A lysine on a β-strand, with methionines, phenylalanine and tryptophan close by: this is the feature that sets the binding site apart. It offers a binder a positive charge at the edge of a greasy patch. The target is a TfoX family protein from Archaea, and the binder is a nanobody, which reaches the site mainly through its loops CDR1, CDR2 and CDR3.

Every structure here is a computed model, and every verdict on binding comes from a predicted score for the interface, not from an experiment.

Target sequence: MADVAELKAALVAALSPLDGITWKRMFGCDAVFYNDMIFALVWKEGRLGLKYTEPEDFAERMAHSGSDRWSPGGRTTKHWILIPSSVAESTSQLSGWASIAHATIL
Starting nanobody: QVQLVESGGGLVQAGGSLRLSCAASGFTIDVWRMEWYRQAPGKEREGLALITSDGHGTRYADSVKGRFTISRDNAKNTVYLQMNSLKPEDTAVYYCNVLLLTPLMEHDRYWGQGTQVTVSA

Backbone model:
Amino acid sequence: MADVAELKAALVAALSPLDGITWKRMFGCDAVFYNDMIFALVWKEGRLGLKYTEPEDFAERMAHSGSDRWSPGGRTTKHWILIPSSVAESTSQLSGWASIAHATIL
Amino acid sequence: QVQLVESGGGLVQAGGSLRLSCAASGFTIDVWRMEWYRQAPGKEREGLALITSDGHGTRYADSVKGRFTISRDNAKNTVYLQMNSLKPEDTAVYYCNVLLLTPLMEHDRYWGQGTQVTVSA
């Protein structure tokens, strides 16, 4: 669906109700932090990544059609999911998915 | 190599105060959240306090809120825990830690070796 700029705008909109959000460039990606903990990124291949450190949250989101393990450079990450494009295209669904990732960050 | 070294522990009477220090080496703390934990004999480690990199975001466990204060001095690469109104229940080994971000954008937690605090009745 979207280039990186459109995905970033969607994520900005979905995160707008949350306090304490900061953005940084990390490894060529726009990344989102709360209280110095990363939980979201805009991947250069036109996908959004969300981080879920709780096994149940991770398993539930990985079960959705269109979810992929994030494996940059062929190395699979432990907690990162590239979310379905259908979720990324829906502000309400994206807000829901991002809020759960945000809620596990203290 | 990443290293955290706690100091300032000791024996103190109930109602007293101590100030713990955690000196970091092998990395700079200026962009990382820093945390204090403690572990009493026979118990699991308990999170006590955290402070964000800019020093403005702090959180405390209910058991220490109002008595303990976390602070940081990024120029000295050091984090502190001011402990006031100490109780015998505060007797524990106190640890600082940091969550560093790996190249795979995963956090790894690093611990210090701890400093003993003993509060006598």

Residues are numbered sequentially along each chain. The lysine is Lys51 of the target. In the starting model, binder Glu106 forms a salt bridge with it, while binder Met105 fills the greasy patch beside it. Each trial changes the best design so far.

## Trial 1: positions 105 and 106

What happens if two neighbors in CDR3 both become aromatic, Met105Phe and Glu106Trp?

Predicted affinity falls sharply, and the best design so far stays as it was. Met105 sits among the target's Met26, Phe27, Ile38, Leu41, Trp70 and Trp80, and Glu106 pairs with Lys51. The model finds no reliable placement for the variant, so its new contacts can't be read. One likely factor is that tryptophan has no negative charge to offer Lys51.

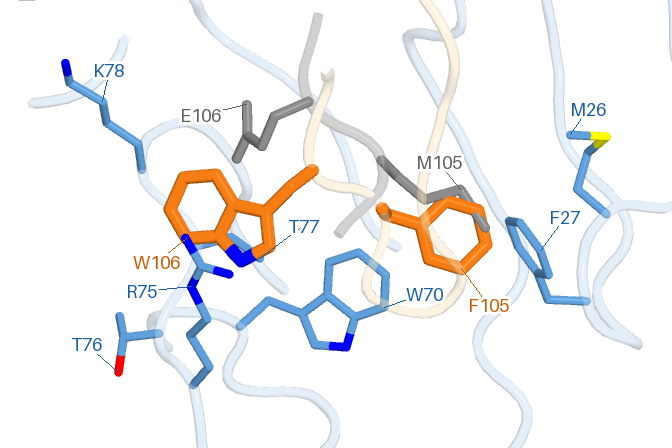
Met105Phe and Glu106Trp near the target's Phe27, Trp70 and Lys78, with old side chains gray, new ones orange and target residues blue. These views use one predicted model apiece and draw its polar contacts as dashes; the text counts only contacts that most of the models share.

## Trial 2: positions 52 and 105

Could CDR2 take a larger side chain, Thr52Tyr, while CDR3 gives one up entirely, Met105Gly?

This pair outperforms its parent in silico and becomes the best design so far. Tyr52 still touches the target's Asn35 and adds a hydrogen bond to it. Gly105 loses all of methionine's greasy contacts, yet its backbone keeps its hydrogen bonds to Lys51 and Trp80. Perhaps those backbone bonds matter more here than the side chain did, though the two changes are not separated.

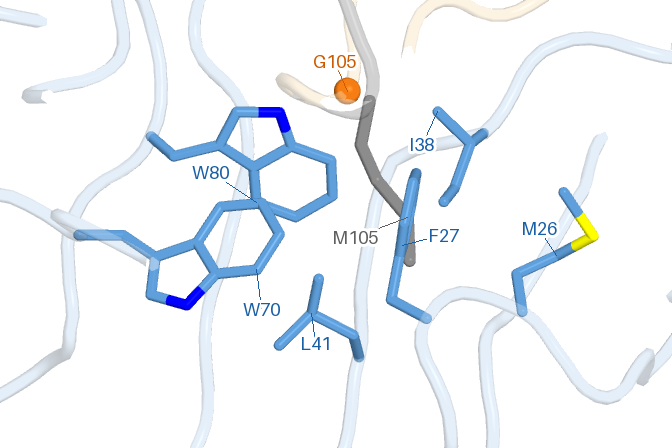
Met105Gly beside the target's Met26, Phe27, Trp70 and Trp80.

## Trial 3: positions 103 and 106

What if CDR3 gains an acid at one position, Pro103Glu, and has its existing acid shortened at another, Glu106Asp?

The variant underperforms in silico, so it is set aside. Pro103 has only a marginal contact with the target's Phe27, whereas Glu103 forms a salt bridge with Arg75. Asp106 keeps its salt bridge with Lys51 and its hydrogen bond to His79, but no longer packs against His79. Binder Arg33 also loses its contact with Met37. The shorter acid may simply reach less of the surface.

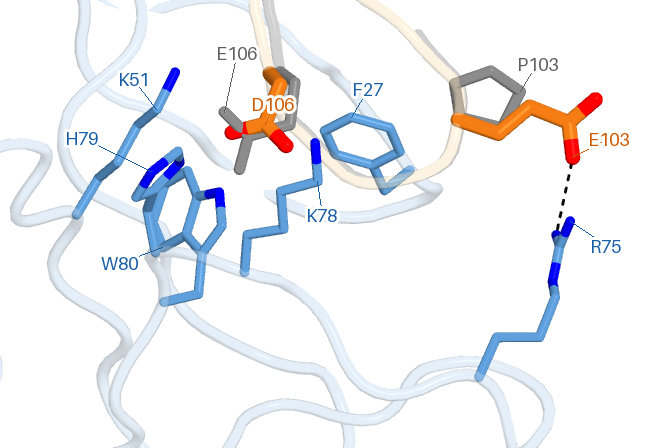
Pro103Glu and Glu106Asp near the target's Lys51, Arg75 and His79.

## Trial 4: positions 50, 52, 103 and 107

How does a broader set fare: Leu50Phe and Tyr52Thr in CDR2, with Pro103Glu and His107Tyr in CDR3?

Predicted affinity rises, and all four changes carry forward in the new best design so far. Phe50 now packs against the target's Asn35, which Leu50 does not steadily touch. Thr52, the starting residue restored, gives up tyrosine's hydrogen bond to Asn35 but touches both Asn35 and Asp36. Glu103 again pairs with Arg75. Tyr107 covers Met37 and Ile38, where His107 packed on Met37 alone, and keeps the hydrogen bond to Ile38's backbone. The larger aromatic ring probably suits this greasy pair, but no single change can claim the gain.

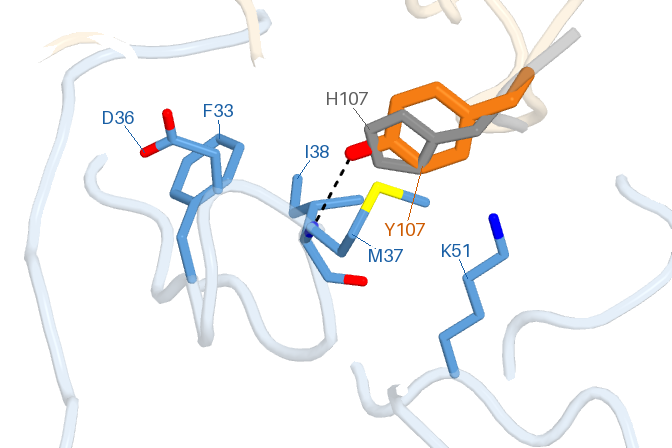
His107Tyr near the target's Phe33, Met37 and Ile38.

## Trial 5: positions 101, 104, 105 and 107

Can CDR3 absorb Leu101Asp, Leu104Val, Gly105Leu and Tyr107Glu at once?

It underperforms badly in silico, and the parent is kept. Leu101 had packed on the target's Met26, Phe27 and Ile38, Leu104 on Arg75 and Thr77, and Tyr107 on Met37 and Ile38. The variant has no dependable modelled pose to compare. Placing acids where leucine and tyrosine met greasy residues is a plausible cause.

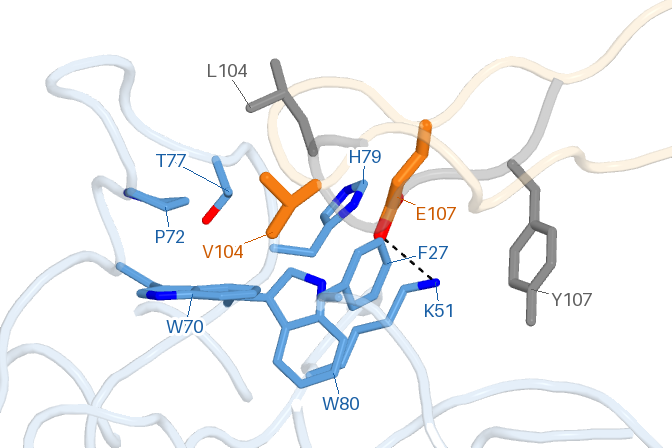
Leu104Val and Tyr107Glu near the target's Lys51, Trp70, Thr77 and His79.

## Trial 6: positions 52, 53, 106 and 107

What follows from Thr52Gly and Ser53Asn in CDR2, joined by Glu106Tyr and Tyr107Asn in CDR3?

Predicted affinity drops a long way, so nothing carries forward. In the parent, Ser53 hydrogen-bonds to the target's Asp36 through both backbone and side chain, and Glu106 holds Lys51 and His79. The model cannot place the variant with confidence. Losing the acid opposite Lys51 likely contributes.

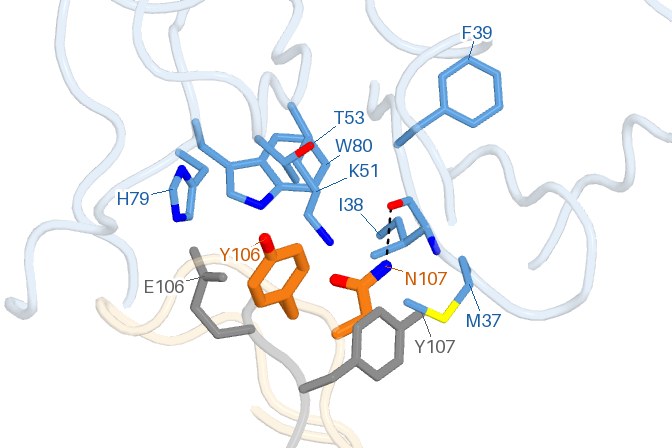
Glu106Tyr and Tyr107Asn near the target's Met37, Ile38, Lys51 and His79.

## Trial 7: positions 52 and 53

What if CDR2 alone changes, with Thr52Tyr and Ser53His?

The result is a large fall in predicted affinity, and the best design so far stands. Yet Tyr52 gains a hydrogen bond to the target's Asn35, and His53 keeps both hydrogen bonds to Asp36 while adding packing. The only listed loss is Phe50's contact with Asn35. These contacts don't explain so large a drop.

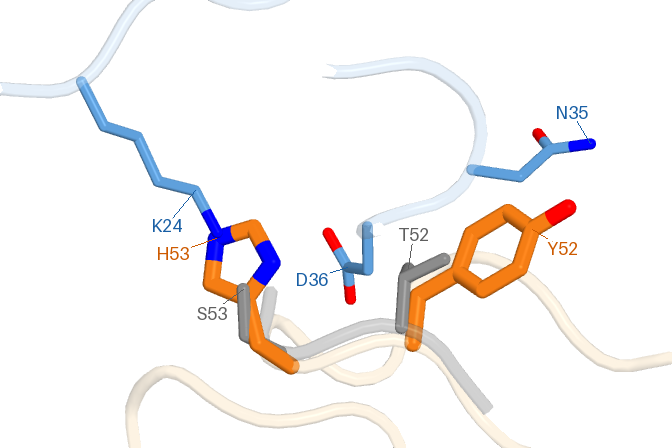
Thr52Tyr and Ser53His near the target's Lys24, Asn35 and Asp36.

## Trial 8: positions 101, 104, 105 and 106

Does CDR3 tolerate larger side chains throughout: Leu101Arg, Leu104Phe, Gly105Arg and Glu106Tyr?

In silico the variant is far weaker than its parent, which is retained. No trustworthy pose emerges. Leu101 had rested on the target's Met26, Phe27 and Ile38, so a charged arginine is probably a poor match there.

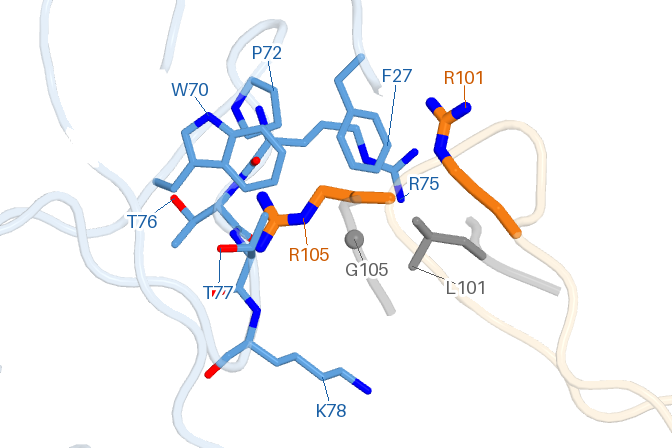
Leu101Arg and Gly105Arg, laid onto the earlier design's pose, near the target's Phe27, Trp70 and Arg75.

## Trial 9: positions 53, 104, 105 and 107

How about Ser53Asp in CDR2 with Leu104Ile, Gly105Asn and Tyr107Ile in CDR3?

Predicted affinity again falls by a wide margin, and the parent remains. Ser53 had bonded to the target's Asp36. Putting an aspartate there sets two negative charges near each other, a likely source of repulsion, though the variant's own pose is too uncertain to check.

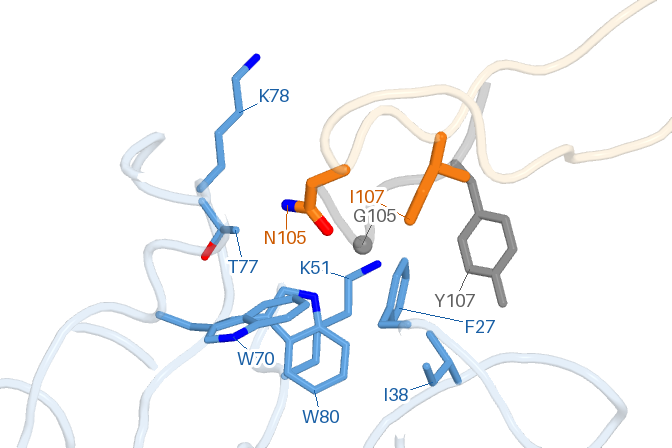
Gly105Asn and Tyr107Ile, laid onto the earlier design's pose, near the target's Ile38, Lys51 and Trp80.

## Trial 10: positions 99, 105, 106 and 107

If the acid at 106 is replaced and another appears next door, can the loop adapt? The changes are Leu99His, Gly105Ser, Glu106Phe and Tyr107Glu, all in CDR3.

The variant underperforms heavily in silico and is dropped. Here the binder does shift its modelled pose. Phe106 moves onto the target's Phe27, Trp70 and Pro72, while Glu107 hydrogen-bonds to the backbones of Lys78 and His79. His99 still packs on Met37, but Ser105 loses its backbone bonds, and the salt bridges to Lys51 and Arg75 both vanish. Losing two charge pairs probably costs more than the new contacts return.

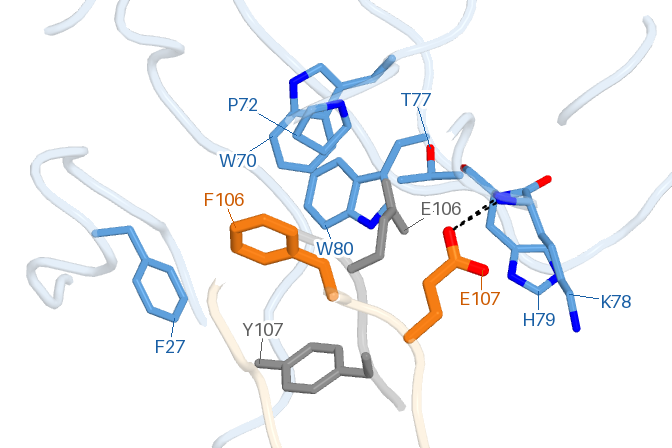
Glu106Phe and Tyr107Glu near the target's Phe27, Trp70, Lys78 and His79, with the old binder laid onto the new pose.

## Trial 11: positions 53 and 102

What does trimming a CDR2 side chain, Ser53Gly, do alongside a greasier CDR3 residue, Thr102Ile?

Predicted affinity falls far, leaving the best design so far in place. Gly53 keeps the backbone hydrogen bond to the target's Asp36 but cannot supply serine's side-chain bond. Ile102 has no steady contact, and Arg33 leaves Met37. The missing polar group at 53 may matter, though the changes came as a pair.

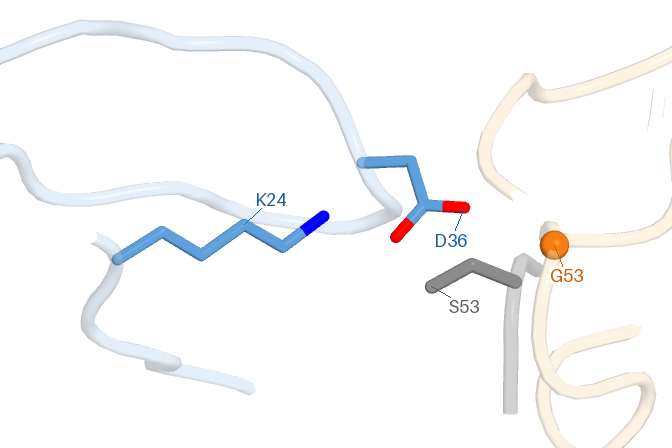
Ser53Gly near the target's Lys24 and Asp36.

## Trial 12: positions 101 and 106

Will greasy substitutes serve in CDR3, with Leu101Phe and Glu106Val?

They do not in the model: the pair ranks far below its parent, which is kept. Leu101 had packed on the target's Met26, Phe27 and Ile38, and Glu106 had bridged Lys51. The variant's placement is unresolved, but uncharged valine cannot replace that salt bridge, a probable part of the loss.

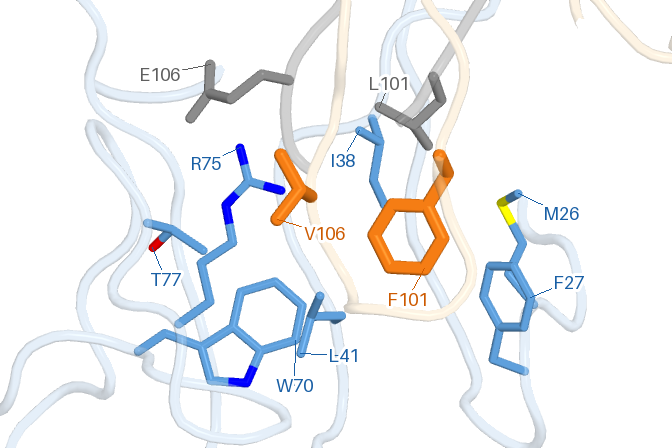
Leu101Phe and Glu106Val near the target's Met26, Phe27, Ile38 and Trp70.

## Trial 13: positions 102 and 104

Do two phenylalanines in CDR3, Thr102Phe and Leu104Phe, improve the grip?

Predicted affinity declines greatly, and neither is adopted. Phe102 grazes the target's Phe27 much as Thr102 did. Phe104 trades Thr77 for Pro72 while staying on Arg75, and Glu106 even gains a hydrogen bond to Lys78's backbone. So modest a rearrangement doesn't account for the size of the drop.

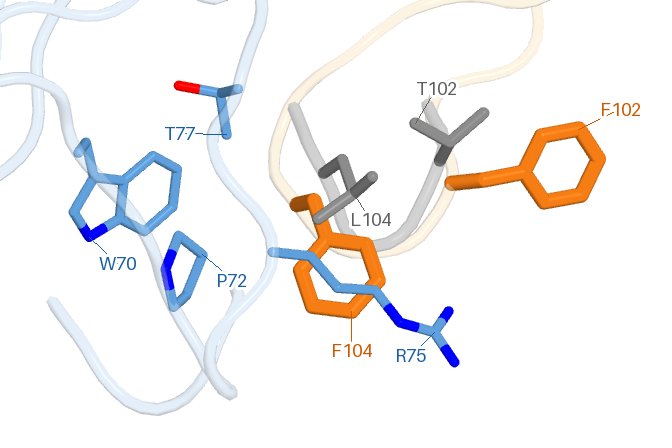
Thr102Phe and Leu104Phe near the target's Trp70, Pro72, Arg75 and Thr77.

## Trial 14: positions 30, 49, 105 and 107

What if methionine returns to CDR3 as Gly105Met, together with Tyr107Asn, Asp30Glu in CDR1 and Ala49Ser in the framework?

The set underperforms in silico, though less severely than many, and is not carried forward. Met105 recovers its greasy contacts, including the target's Trp70 and Trp80, and keeps its backbone bonds. Asn107 instead loses Met37 and Ile38, gaining a hydrogen bond to Lys51. Positions 30 and 49 touch nothing steadily. Losing the aromatic ring at 107 may offset what methionine regains.

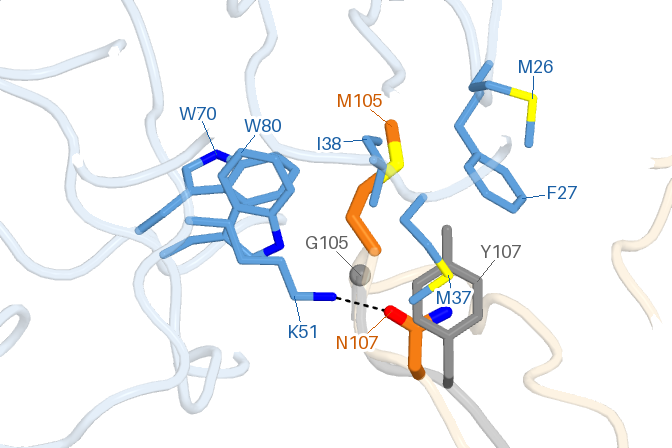
Gly105Met and Tyr107Asn near the target's Met37, Ile38, Lys51 and Trp70.

## Trial 15: positions 50 and 106

Is there room for a bigger ring in CDR2, Phe50Trp, with a shorter acid in CDR3, Glu106Asp?

Predicted affinity is essentially unchanged, so the parent stays. Trp50 packs on the target's Asn35 as Phe50 did. Asp106 keeps the salt bridge with Lys51 and the hydrogen bond to His79, losing only its bond to His79's backbone and some packing. Conserving the ring and the charge plausibly explains the tie.

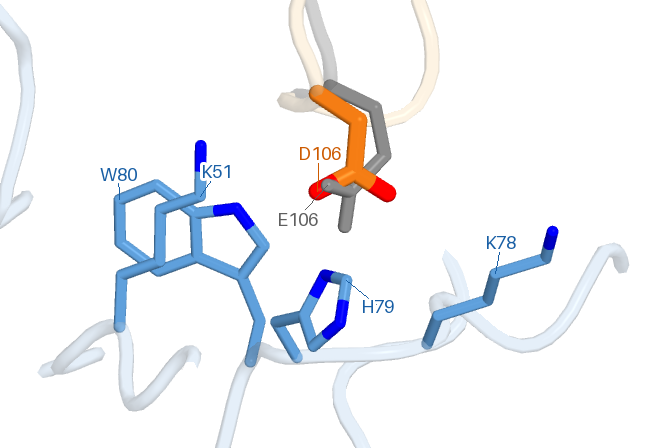
Glu106Asp near the target's Lys51, Lys78 and His79.

## Trial 16: positions 53, 99, 101 and 102

How do Ser53Tyr in CDR2 and Leu99Thr, Leu101Pro and Thr102Arg in CDR3 fare together?

The variant falls far behind in silico, and the best design so far holds. Leu99 had packed on the target's Met37, and Leu101 on Met26, Phe27 and Ile38. Without a credible pose, the new contacts stay unknown. Giving up two leucines on a greasy surface is a reasonable suspect.

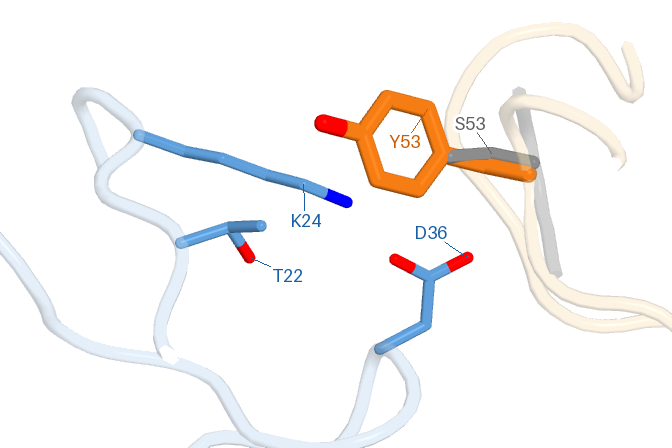
Ser53Tyr, laid onto the earlier design's pose, near the target's Thr22, Lys24 and Asp36.

## Trial 17: positions 31, 52, 53 and 106

Finally, can the binder carry more positive charge, through Val31Lys in CDR1, Thr52Lys and Ser53Arg in CDR2, and Glu106Thr in CDR3?

Predicted affinity falls steeply, and no change is kept. Val31 had made a backbone hydrogen bond to the target's Lys24, and Glu106 the salt bridge to Lys51. The model gives no firm pose. Added positive charge near Lys24, and a lost negative one near Lys51, likely both work against binding.

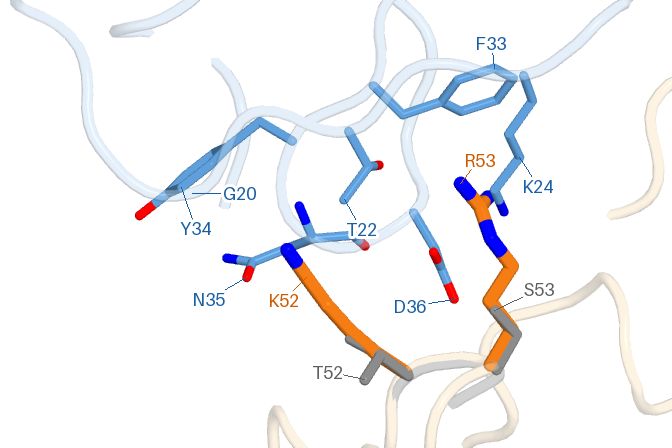
Thr52Lys and Ser53Arg, laid onto the earlier design's pose, near the target's Lys24, Asn35 and Asp36.

## What this target wants from a binder

The overall best is the design from Trial 4, predicted to be far better than the start. It differs by Leu50Phe, Pro103Glu, Met105Gly and His107Tyr.

Final nanobody: QVQLVESGGGLVQAGGSLRLSCAASGFTIDVWRMEWYRQAPGKEREGLAFITSDGHGTRYADSVKGRFTISRDNAKNTVYLQMNSLKPEDTAVYYCNVLLLTELGEYDRYWGQGTQVTVSA

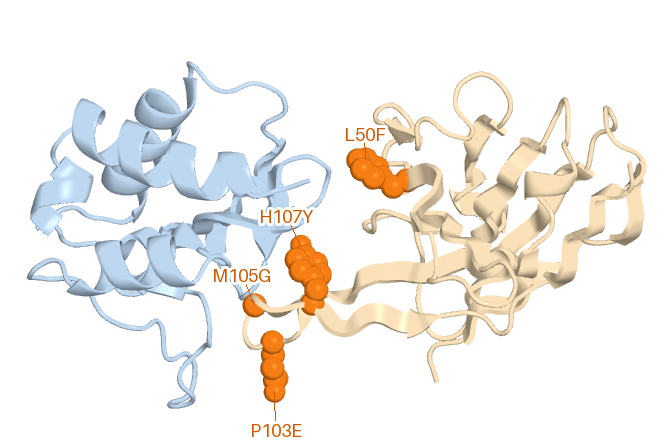
The whole final complex, with the target pale blue, the binder pale orange and the side chains that differ from the start shown as orange spheres.

The predictions favor an acid at binder position 106, facing the target's Lys51. Every uncharged replacement there comes with a large predicted loss, while aspartate holds level in one pairing and falls behind in another. A glutamate at 103 can pair with Arg75, but it appears in both a better and a worse variant, so its own value is unsettled.

Around the charges, the predictions favor greasy side chains: leucine at 99, 101 and 104, and tyrosine at 107 over Met37 and Ile38. Acids, asparagine and isoleucine at 107 all accompany losses. At 105, glycine with its backbone bonds to Lys51 and Trp80 is the favored choice, though methionine also keeps those bonds.

In CDR2, serine at 53 suits Asp36, and all six replacements tried coincide with large losses. An aromatic ring at 50 looks welcome beside Asn35. Threonine at 52 sits in the best design, but tyrosine also appears in an improved one.

What to avoid, then, is removing the acid at 106, placing charge among the leucines, or altering Ser53. All of this stays provisional, because every trial combines changes and none isolates a single residue's effect.